Nanobody mutations against a cyanobacterial ferredoxin-like protein

The target is a ferredoxin-like protein from Cyanobacteriota, possibly a single domain of it: MSNITQPSNFPIIDQPSSSRCVRVCQNRTCKKQGAAKVFAAFTALPIPDVTVTASSCLGQCGNGPMVLVLPDMVWYSGVKPHEVSLLIENHLLGGQRVKQMLYYRFHPQK

The starting nanobody, numbered sequentially along the chain: QVQLVESGGGLVQPGGSLRLSCAASGFTIDDASVGWYRQAPGKQRELVARFAAYVPNYYADSVKGRFTISGDNAKNTVYLQMNSLKPEDTAVYYCNARVAGGEYFGGAEDYWGQGTQVTVSS

Predicted complex (target, then binder):
């Protein structure tokens, strides 16, 4: 059973066994574009069945901050901190991709 | 070296108020998510409130309208103002910070304070 009697047995808020994962790129280029603030915003609200992780270069940092939602393989580009609530509400909680934020190169529309 | 230093706990009567402080060093709270959790004896630790600079604050239903979380970037400190305290608010309160781990592929870095006791009793 878990070690519930220890103060230091925290901290498994976001288990890797969650069914979904949000990866926020923290590569140097993405950080210059505000990726630390994007990461912080994703971790500010509890999201059922989702683990939010910091990630190294996802190969697309020139278009950052980059966010990748797994297992769906949905890429968002140029994500600003104040836009994170929209991603959480619509995509992560509501199941609807936010089309205007999709990374065009991997999610061409039309 | 990330540090979180909690203060402000104590004994208070029902209906009273306390303000908890979480002073952070080793990162800026503008780049992090900082929350307060609480754990009463025999219960699981629960999230009470969480702050990040660019999104609305989160509050557990049991504390909405009574507790307010806020950040002071100049002091790099996050506060939990607890009003209208009830006996069921009695717990050890822990500050948690979630900070991105640089360029690493992998999980977020979770940092915890040592906790501060809040006791609401006649």
């Amino acid at each position: 059973m878990s070690n519930i009697t220890q103060p230091s047995n925290f901290p498994i808020i976001d288990q890797p066994s969650s069914s979904r994962c949000v990866r926020v790129c923290q590569n140097r280029t993405c950080k210059k574009q505000g990726a630390a603030k994007v990461f912080a915003a994703f971790t500010a609200l509890p999201i059922p069945d989702v683990t939010v992780t910091a990630s190294s270069c996802l190969g697309q940092c020139g278009n950052g901050p980059m966010v990748l939602v797994l297992p769906d393989m949905v890429w968002y580009s140029g994500v600003k901190p104040h836009e994170v609530s929209l991603l959480i509400e619509n995509h992560l909680l509501g199941g609807q991709r936010v089309k205007q934020m999709l990374y065009y190169r991997f999610h061409p529309q039309k | 070296q990330v540090q979180l230093v909690e203060s402000g706990g104590g004994l208070v009567q029902p209906g009273g108020s306390l303000r908890l402080s979480c002073a952070a060093s080793g990162f800026t709270i503008d780049d992090a998510s900082v929350g307060w959790y609480r754990q009463a004896p025999g219960k699981q630790r629960e999230l009470v409130a969480r702050f990040a600079a660019y999104v609305p604050n989160y509050y557990a239903d049991s504390v909405k309208g009574r507790f307010t979380i806020s950040g002071d970037n100049a002091k790099n400190t996050v506060y939990l103002q607890m009003n209208s305290l009830k006996p069921e608010d009695t717990a050890v309160y822990y500050c948690n910070a979630r900070v991105a781990g640089g360029e690493y592929f992998g999980g977020a870095e979770d940092y915890w304070g040592q906790g501060t006791q809040v006791t609401v009793s006649s």

All structures and binding effects described here are computed predictions, and none has been measured.

Trial 1 applies Ser33Gln + Tyr104Trp to the starting design, and the variant is predicted to bind far worse. In CDR1, Ser33 lies against Ala40 and Thr43 of a target helix and hydrogen-bonds to the threonine, while Tyr104 in CDR3 only grazes target Ala54. The variant has no reliable pose, so its contacts are unknown. Glutamine may be too long for a spot where serine already reaches the helix, although the tryptophan could also be responsible.

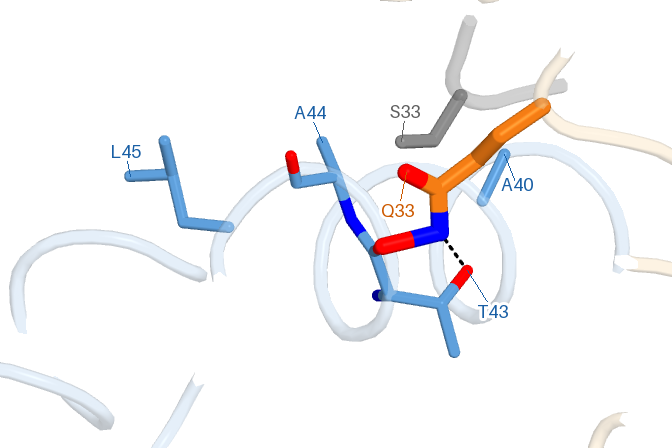
Ser33Gln near target Ala40, Thr43, Ala44 and Leu45, with the old side chain in gray, the new one in orange and target residues in blue. Each close-up shows one of several predicted models, with close polar atoms joined by dashes; some don't hold up in repeat predictions, and the text doesn't count them.

Trial 2, Asp31Trp + Val99His, is also predicted to bind far worse than the start. Asp31 in CDR1 rests on target Ala36 and forms a salt bridge with target Lys37, whereas Val99 in CDR3 just brushes target Phe39. The variant cannot be placed with confidence. Replacing a negative charge beside the lysine with a bulky neutral ring is a plausible cause, but the histidine's share is unknown.

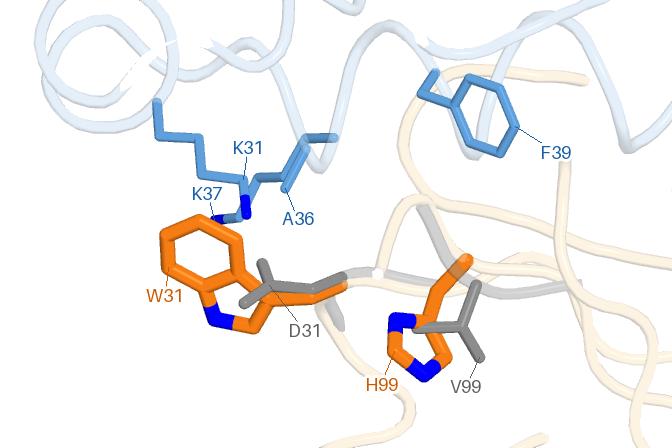
Asp31Trp and Val99His with target Lys31, Ala36, Lys37 and Phe39.

In trial 3, Asp31Thr + Asn57Thr gives a design predicted to bind far worse, again without a dependable pose. Asn57 in CDR2 has no lasting contact with the target, which puts more suspicion on position 31. Threonine is close to aspartate in size but neutral, so the missing charge opposite target Lys37 may matter more than bulk.

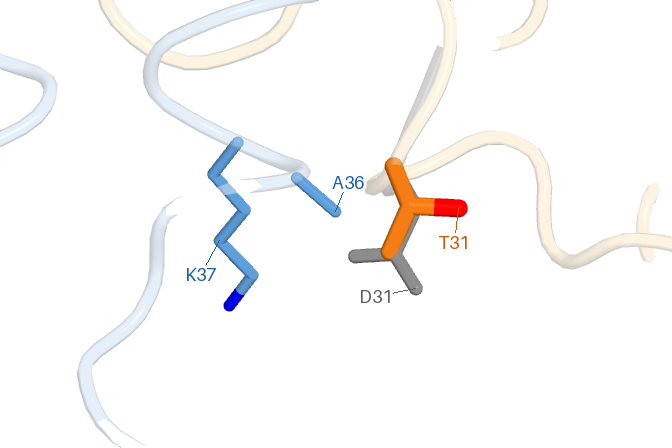
Asp31Thr beside target Ala36 and Lys37.

Trial 4 combines Asp31Glu + Tyr54Val + Tyr104Gln and is predicted to bind worse. Glutamate keeps the charge at position 31 on a longer side chain, and position 104 has little contact to lose. Tyr54 in CDR2, however, lies against target Lys37 and Pro81, and valine is probably too short to cover both. With no trustworthy pose, the effects cannot be separated, and the starting design remains the running best.

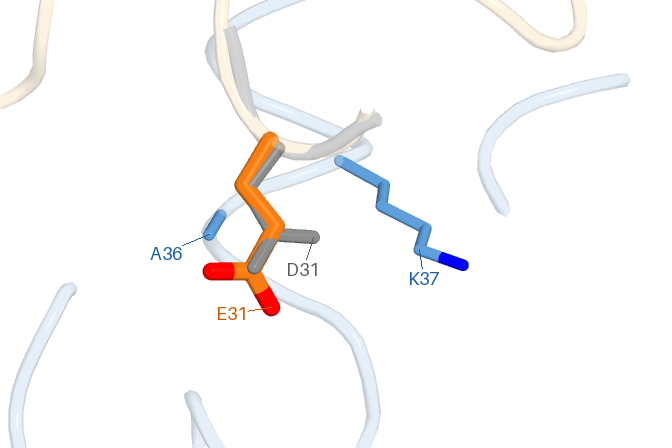
Asp31Glu beside target Ala36 and Lys37.

With Ala32Leu + Tyr58Ser, trial 5 is predicted to bind worse. Leucine at CDR1 position 32 only skims target Ala40, as alanine does. In CDR2, Tyr58 packs against target Pro46, but the serine loses that contact and merely brushes target Ala44. The binder also shifts, and its Asp30 loses a salt bridge to target Lys37. Aromatic rings pair well with proline, so removing this one may loosen the interface, though either mutation could drive the shift.

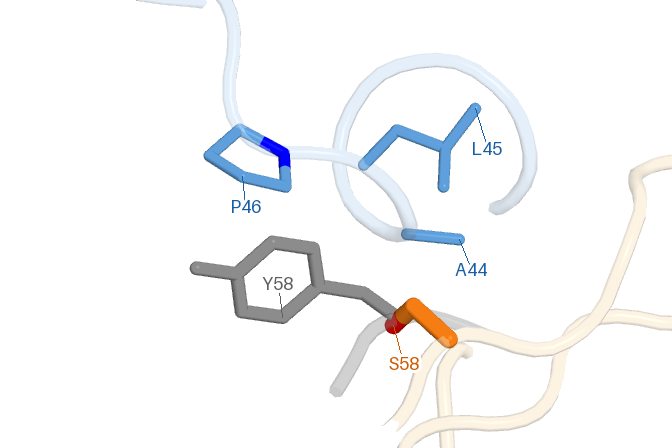
Tyr58Ser near target Ala44, Leu45 and Pro46.

Trial 6 makes the single mutation Arg50Tyr, and the result is predicted to bind far worse. Arg50 in CDR2 hydrogen-bonds to the backbone of target Thr43 and lies against target Ala44, at the end of the helix. The variant has no credible pose, and here the loss belongs to one position. Exposed carbonyls at a helix end suit a long, flexible, positive donor, a role that a rigid tyrosine probably cannot fill.

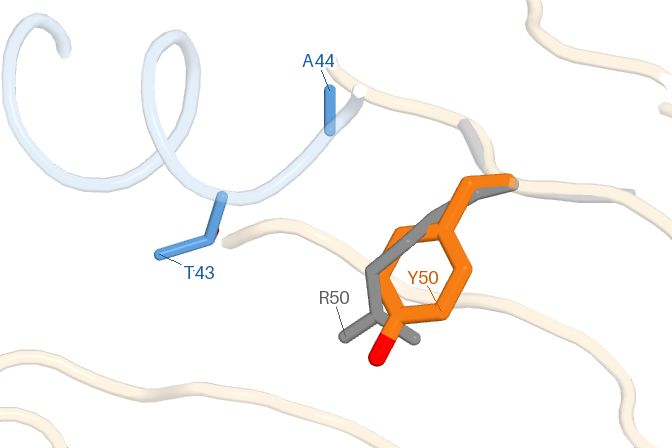
Arg50Tyr overlaid on the earlier design's pose, with target Thr43 and Ala44.

Trial 7, Ser33Lys + Arg50Thr + Val55Gln, is likewise predicted to bind far worse, and no pose is convincing. All three original residues meet the same target helix: Ser33 at Ala40 and Thr43, Arg50 at Thr43 and Ala44, and CDR2 Val55 at Ala41. Lysine may crowd the helix, threonine lacks arginine's reach, and glutamine puts a polar group against a methyl. Any of these could account for the loss.

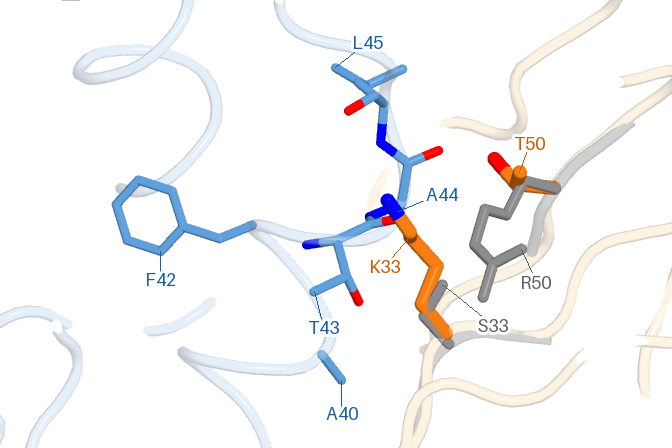
Ser33Lys and Arg50Thr overlaid on the earlier design's pose, with target Ala40, Phe42, Thr43, Ala44 and Leu45.

Trial 8 introduces Ala100Trp + Gly102Tyr in CDR3, and this design is predicted to bind far worse. Ala100 sits against target Gln26 and Phe39, and Gly102 passes lightly over target Gln26 and Lys31. The variant's placement is uncertain. The loop probably runs too close to the target here to accept two large rings together.

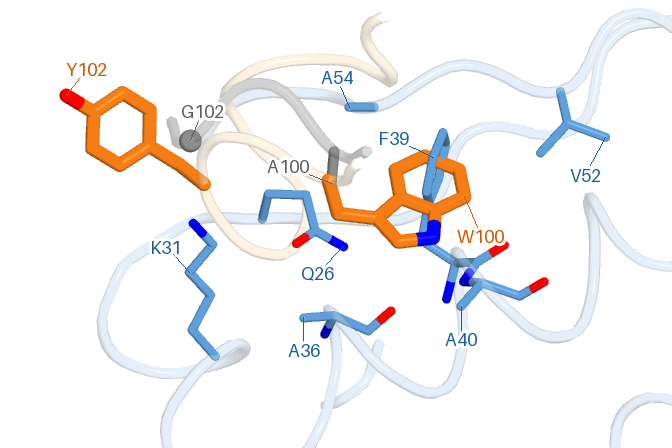
Ala100Trp and Gly102Tyr overlaid on the earlier design's pose, with target Gln26, Lys31, Ala36, Phe39, Ala40, Val52 and Ala54.

In trial 9, Val99Lys alone is predicted to bind better, and it becomes the running best. Like the valine, the lysine makes only glancing contact with target Phe39. The pose shifts, binder Ser33 leaves target Ala40, and binder Glu103 loses its packing on target Asn27 and its hydrogen bond to the backbone of target Arg28. The contacts do not explain the gain, which may instead reflect a change in the shape of CDR3.

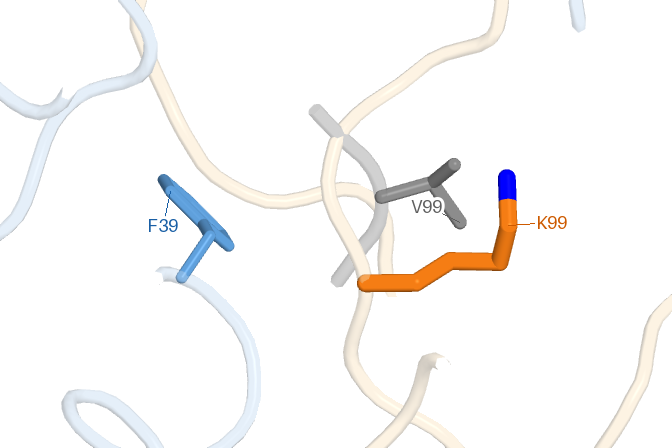
Val99Lys beside target Phe39.

Trial 10 adds Arg98Glu + Glu109Lys to the Val99Lys design and is predicted to bind worse. Both mutations reverse a charge in CDR3. Glutamate lies against target Thr43 just as Arg98 does, position 109 stays clear of the target, and binder Ser33 gains packing on Thr43. Nothing in these contacts accounts for the decline, and neither reversal is tested alone.

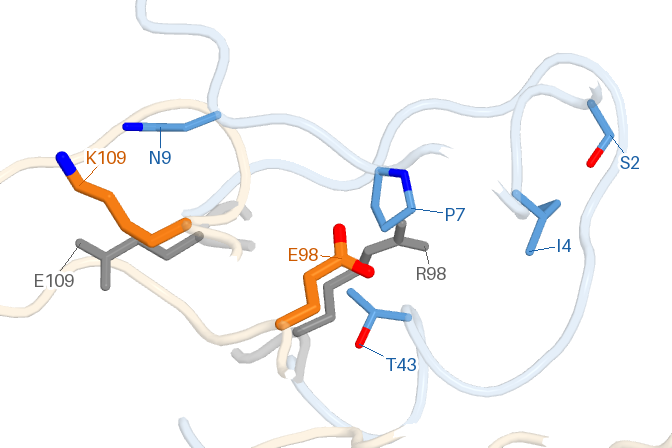
Arg98Glu and Glu109Lys with target Ser2, Ile4, Pro7, Asn9 and Thr43.

For trial 11, Ala52Glu + Tyr58Val, the prediction is far worse binding, with no reliable pose. Ala52 in CDR2 lightly contacts target Ala40 and Ala44, a nonpolar surface with little to offer a carboxylate. Valine at 58 removes the ring that rests on target Pro46. Both replacements of Tyr58 accompany a loss, which suggests the ring is useful, although each comes with a second mutation.

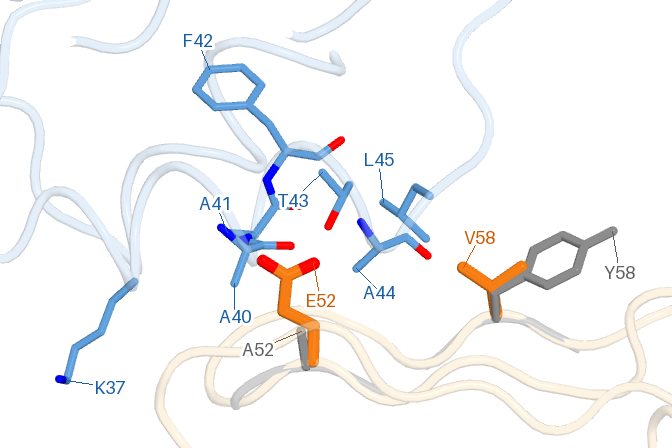
Ala52Glu and Tyr58Val overlaid on the earlier design's pose, with target Lys37 and the stretch from Ala40 to Leu45.

Trial 12, Gly102Glu + Gly106Asp + Asp110Glu, is predicted to bind about as well as the running best and is not kept. Glu102 only grazes target Lys31, as the glycine does. Gly106 forms a backbone hydrogen bond with Ala54 in a target strand; in the shifted pose, binder Gly107 takes over that bond while Asp106 bonds to the backbone of target Ser56. Unlike Asp110, Glu110 reaches the target, hydrogen-bonding to Gln6 and touching Ile12, which binder Arg98 now also meets. CDR3 seems able to rearrange while staying paired with the strand, without any net benefit.

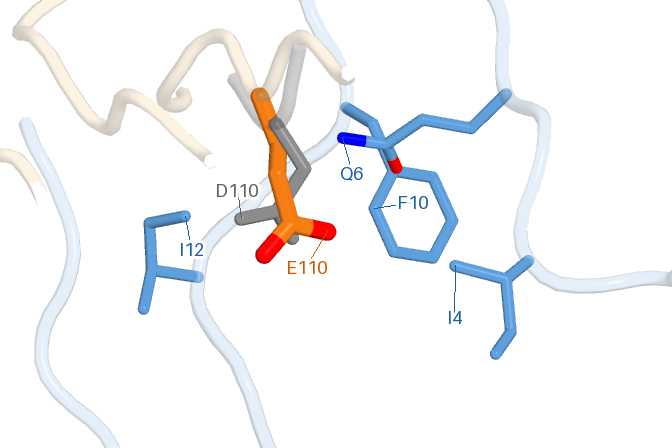
Asp110Glu with target Ile4, Gln6, Phe10 and Ile12.

Trial 13 makes Asp30Asn + Pro56Met + Arg98Phe, which is predicted to bind far worse and yields no dependable pose. Asp30 in CDR1 packs against target Lys37 and forms a salt bridge with it, and asparagine keeps the shape but drops the charge. Pro56 only brushes target Leu45 and Ser85, though it may brace CDR2. Phenylalanine at 98 brings a rigid ring to the position facing target Thr43. The lost charge is a reasonable suspect among the three.

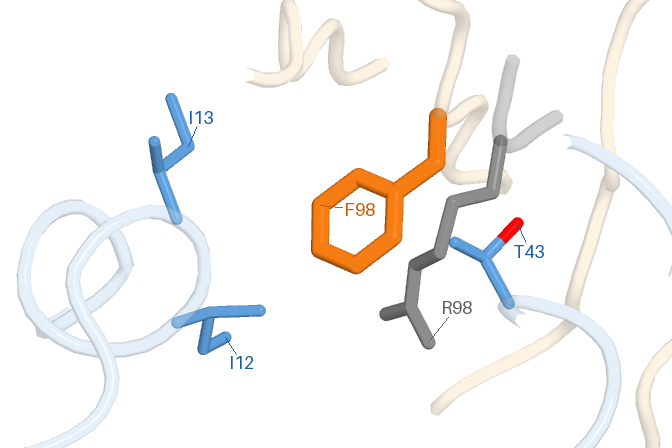
Arg98Phe with target Ile12, Ile13 and Thr43.

Asp30Val + Ser33Lys + Tyr104Gln, in trial 14, is predicted to bind far worse as well, with its placement unresolved. Tyr104 makes no steady contact in the running best, so the CDR1 changes are the likelier causes. Valine cannot form a salt bridge with target Lys37, and lysine replaces a serine that hydrogen-bonds to target Thr43 and sits against target Ala44. The pattern is consistent with a need for an acid at 30 and a small residue at 33, though neither is isolated.

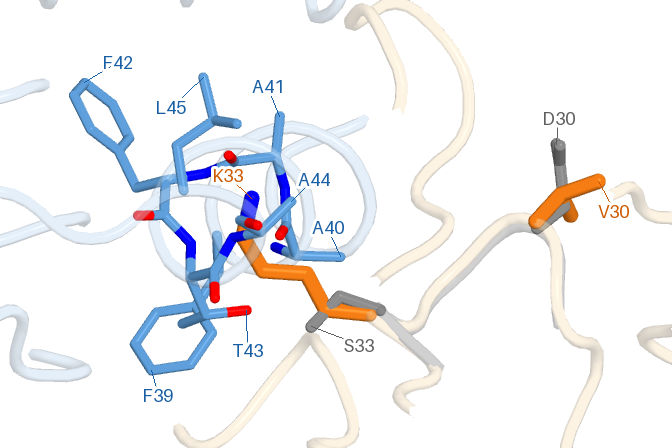
Ser33Lys and Asp30Val overlaid on the earlier design's pose, with the target stretch from Phe39 to Leu45.

Trial 15 brings Gly101Pro + Phe105Tyr into CDR3, and the design is predicted to bind better. Gly101 barely reaches target Lys31, whereas the proline packs against target Ala54. Phe105 has no steady contact in the Val99Lys design, but the tyrosine lies across target Gln26, Ala54, Ser55 and Ser56. Proline may stiffen the loop, and tyrosine's hydroxyl may suit this partly polar surface. The credit is shared, and both join Val99Lys in the running best.

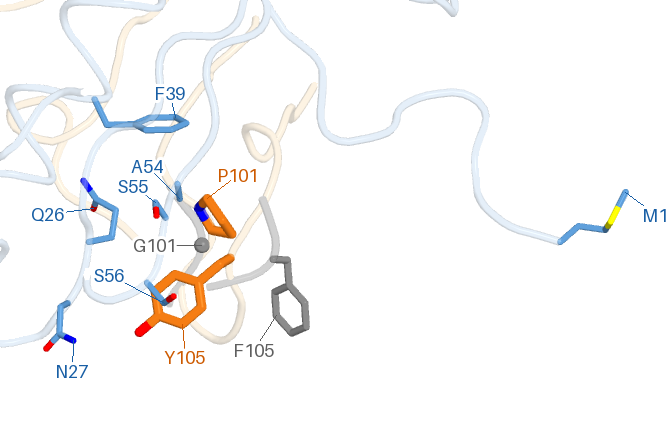
Gly101Pro and Phe105Tyr with target Met1, Gln26, Asn27, Phe39, Ala54, Ser55 and Ser56.

With Arg98Leu + Ala108Pro in trial 16, predicted binding is essentially unchanged, and the pair is not carried forward. Leucine keeps the contact with target Thr43, and Pro108 retains the alanine's contact with target Phe39 while also reaching Thr43. As the pose shifts, binder Pro101 meets target Phe39, and binder Tyr104 packs on target Gln26 and forms a backbone hydrogen bond with target Ser55. Binder Tyr105 meanwhile loses target Gln26 and Ala54, so gains and losses may cancel.

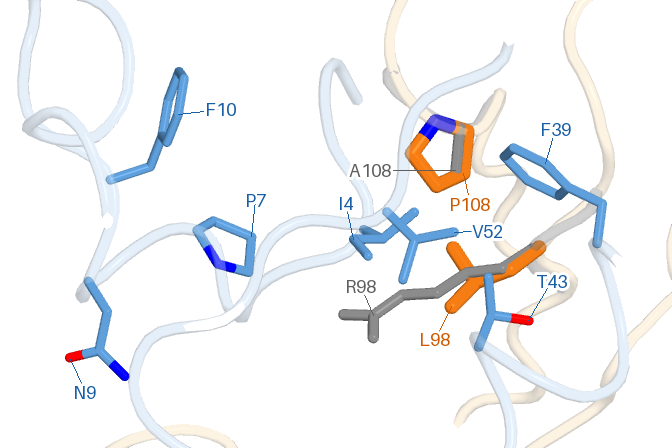
Arg98Leu and Ala108Pro with target Ile4, Pro7, Asn9, Phe10, Phe39, Thr43 and Val52.

Trial 17, Arg98Leu + Tyr104Gly + Asp110Glu, is predicted to bind better, and all three mutations enter the running best. Leu98 again rests on target Thr43, whose methyl group suits an aliphatic partner. Glycine replaces a tyrosine with no steady contact and just brushes target Ala54, while Glu110 gives up the aspartate's faint contact with target Thr5, Gln6 and Pro7. The pose shifts, the backbone of binder Gly102 gains a hydrogen bond to target Lys31, and binder Tyr105 leaves target Gln26. Glycine at 104 may let the loop settle more favorably. The other two mutations have each appeared in neutral combinations, but that does not isolate the glycine's effect.

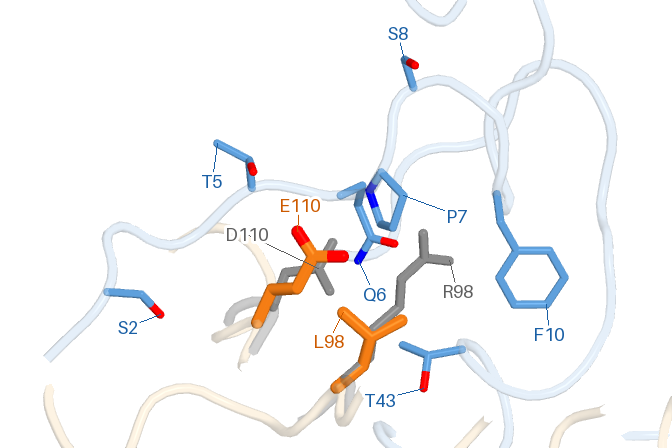
Arg98Leu and Asp110Glu with target Ser2, Thr5, Gln6, Pro7, Ser8, Phe10 and Thr43.

Trial 18, Asp31Glu + Glu109Arg, is predicted to bind about the same as the running best and is not adopted. Glu31 lies against target Ala36 and Lys37 but no longer forms the salt bridge, and position 109 remains out of contact. That particular bridge thus seems dispensable here, perhaps because a negative charge stays near the lysine. The result also suggests that the loss in trial 4 owes more to its tyrosine replacements than to Asp31Glu.

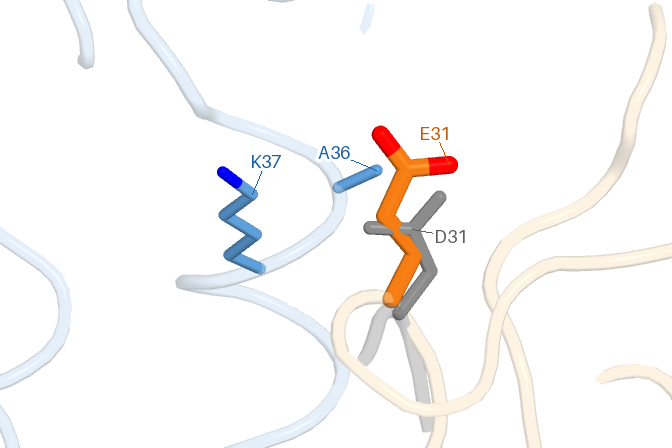
Asp31Glu beside target Ala36 and Lys37.

The best design overall comes from trial 17 and is predicted to bind far better than the start, with a confidently modelled interface. It carries Arg98Leu + Val99Lys + Gly101Pro + Tyr104Gly + Phe105Tyr + Asp110Glu, all in CDR3.

Its sequence is: QVQLVESGGGLVQPGGSLRLSCAASGFTIDDASVGWYRQAPGKQRELVARFAAYVPNYYADSVKGRFTISGDNAKNTVYLQMNSLKPEDTAVYYCNALKAPGEGYGGAEEYWGQGTQVTVSS

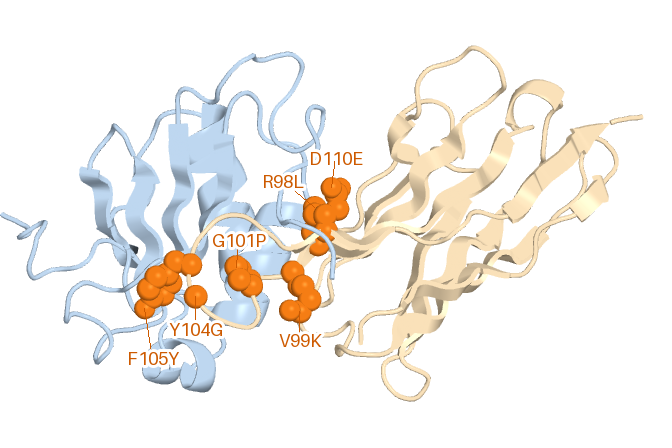
The whole final complex, with the target in pale blue, the binder in pale orange and the side chains that differ from the start as orange spheres.

Against this target, the predictions favor keeping the CDR1 and CDR2 residues that cover the helix from target Ala36 to Ala44. That means acids at binder positions 30 and 31 facing target Lys37, a small hydrogen-bonding serine at 33 against target Thr43, and small nonpolar residues at 52 and 55 over the helix's alanines. Binder Tyr54 and Tyr58 supply rings for target Pro81 and Pro46. Arg50 has the most direct support, since replacing it alone is predicted to be very costly; in the final model it lies against target Ala44 and joins framework Leu47 on target Phe10.

In CDR3, the predictions favor lysine at 99, for reasons the contacts leave open, along with leucine at 98 on target Thr43 and compact residues at 100 and 108 on target Phe39. Binder Pro101 and Tyr105 cover the target from Ala54 to Ser56, and the tyrosine also hydrogen-bonds to target Asn27. Glycines at 102 and 106 make backbone hydrogen bonds to target Lys31 and Ala54, with another glycine at 104 between them. The changes to avoid, mostly inferred from combined mutations, are neutralizing position 30 or 31, lengthening 33, charging 52, stripping the rings from 54 or 58, and placing large aromatics at 50 or at 100 and 102 together.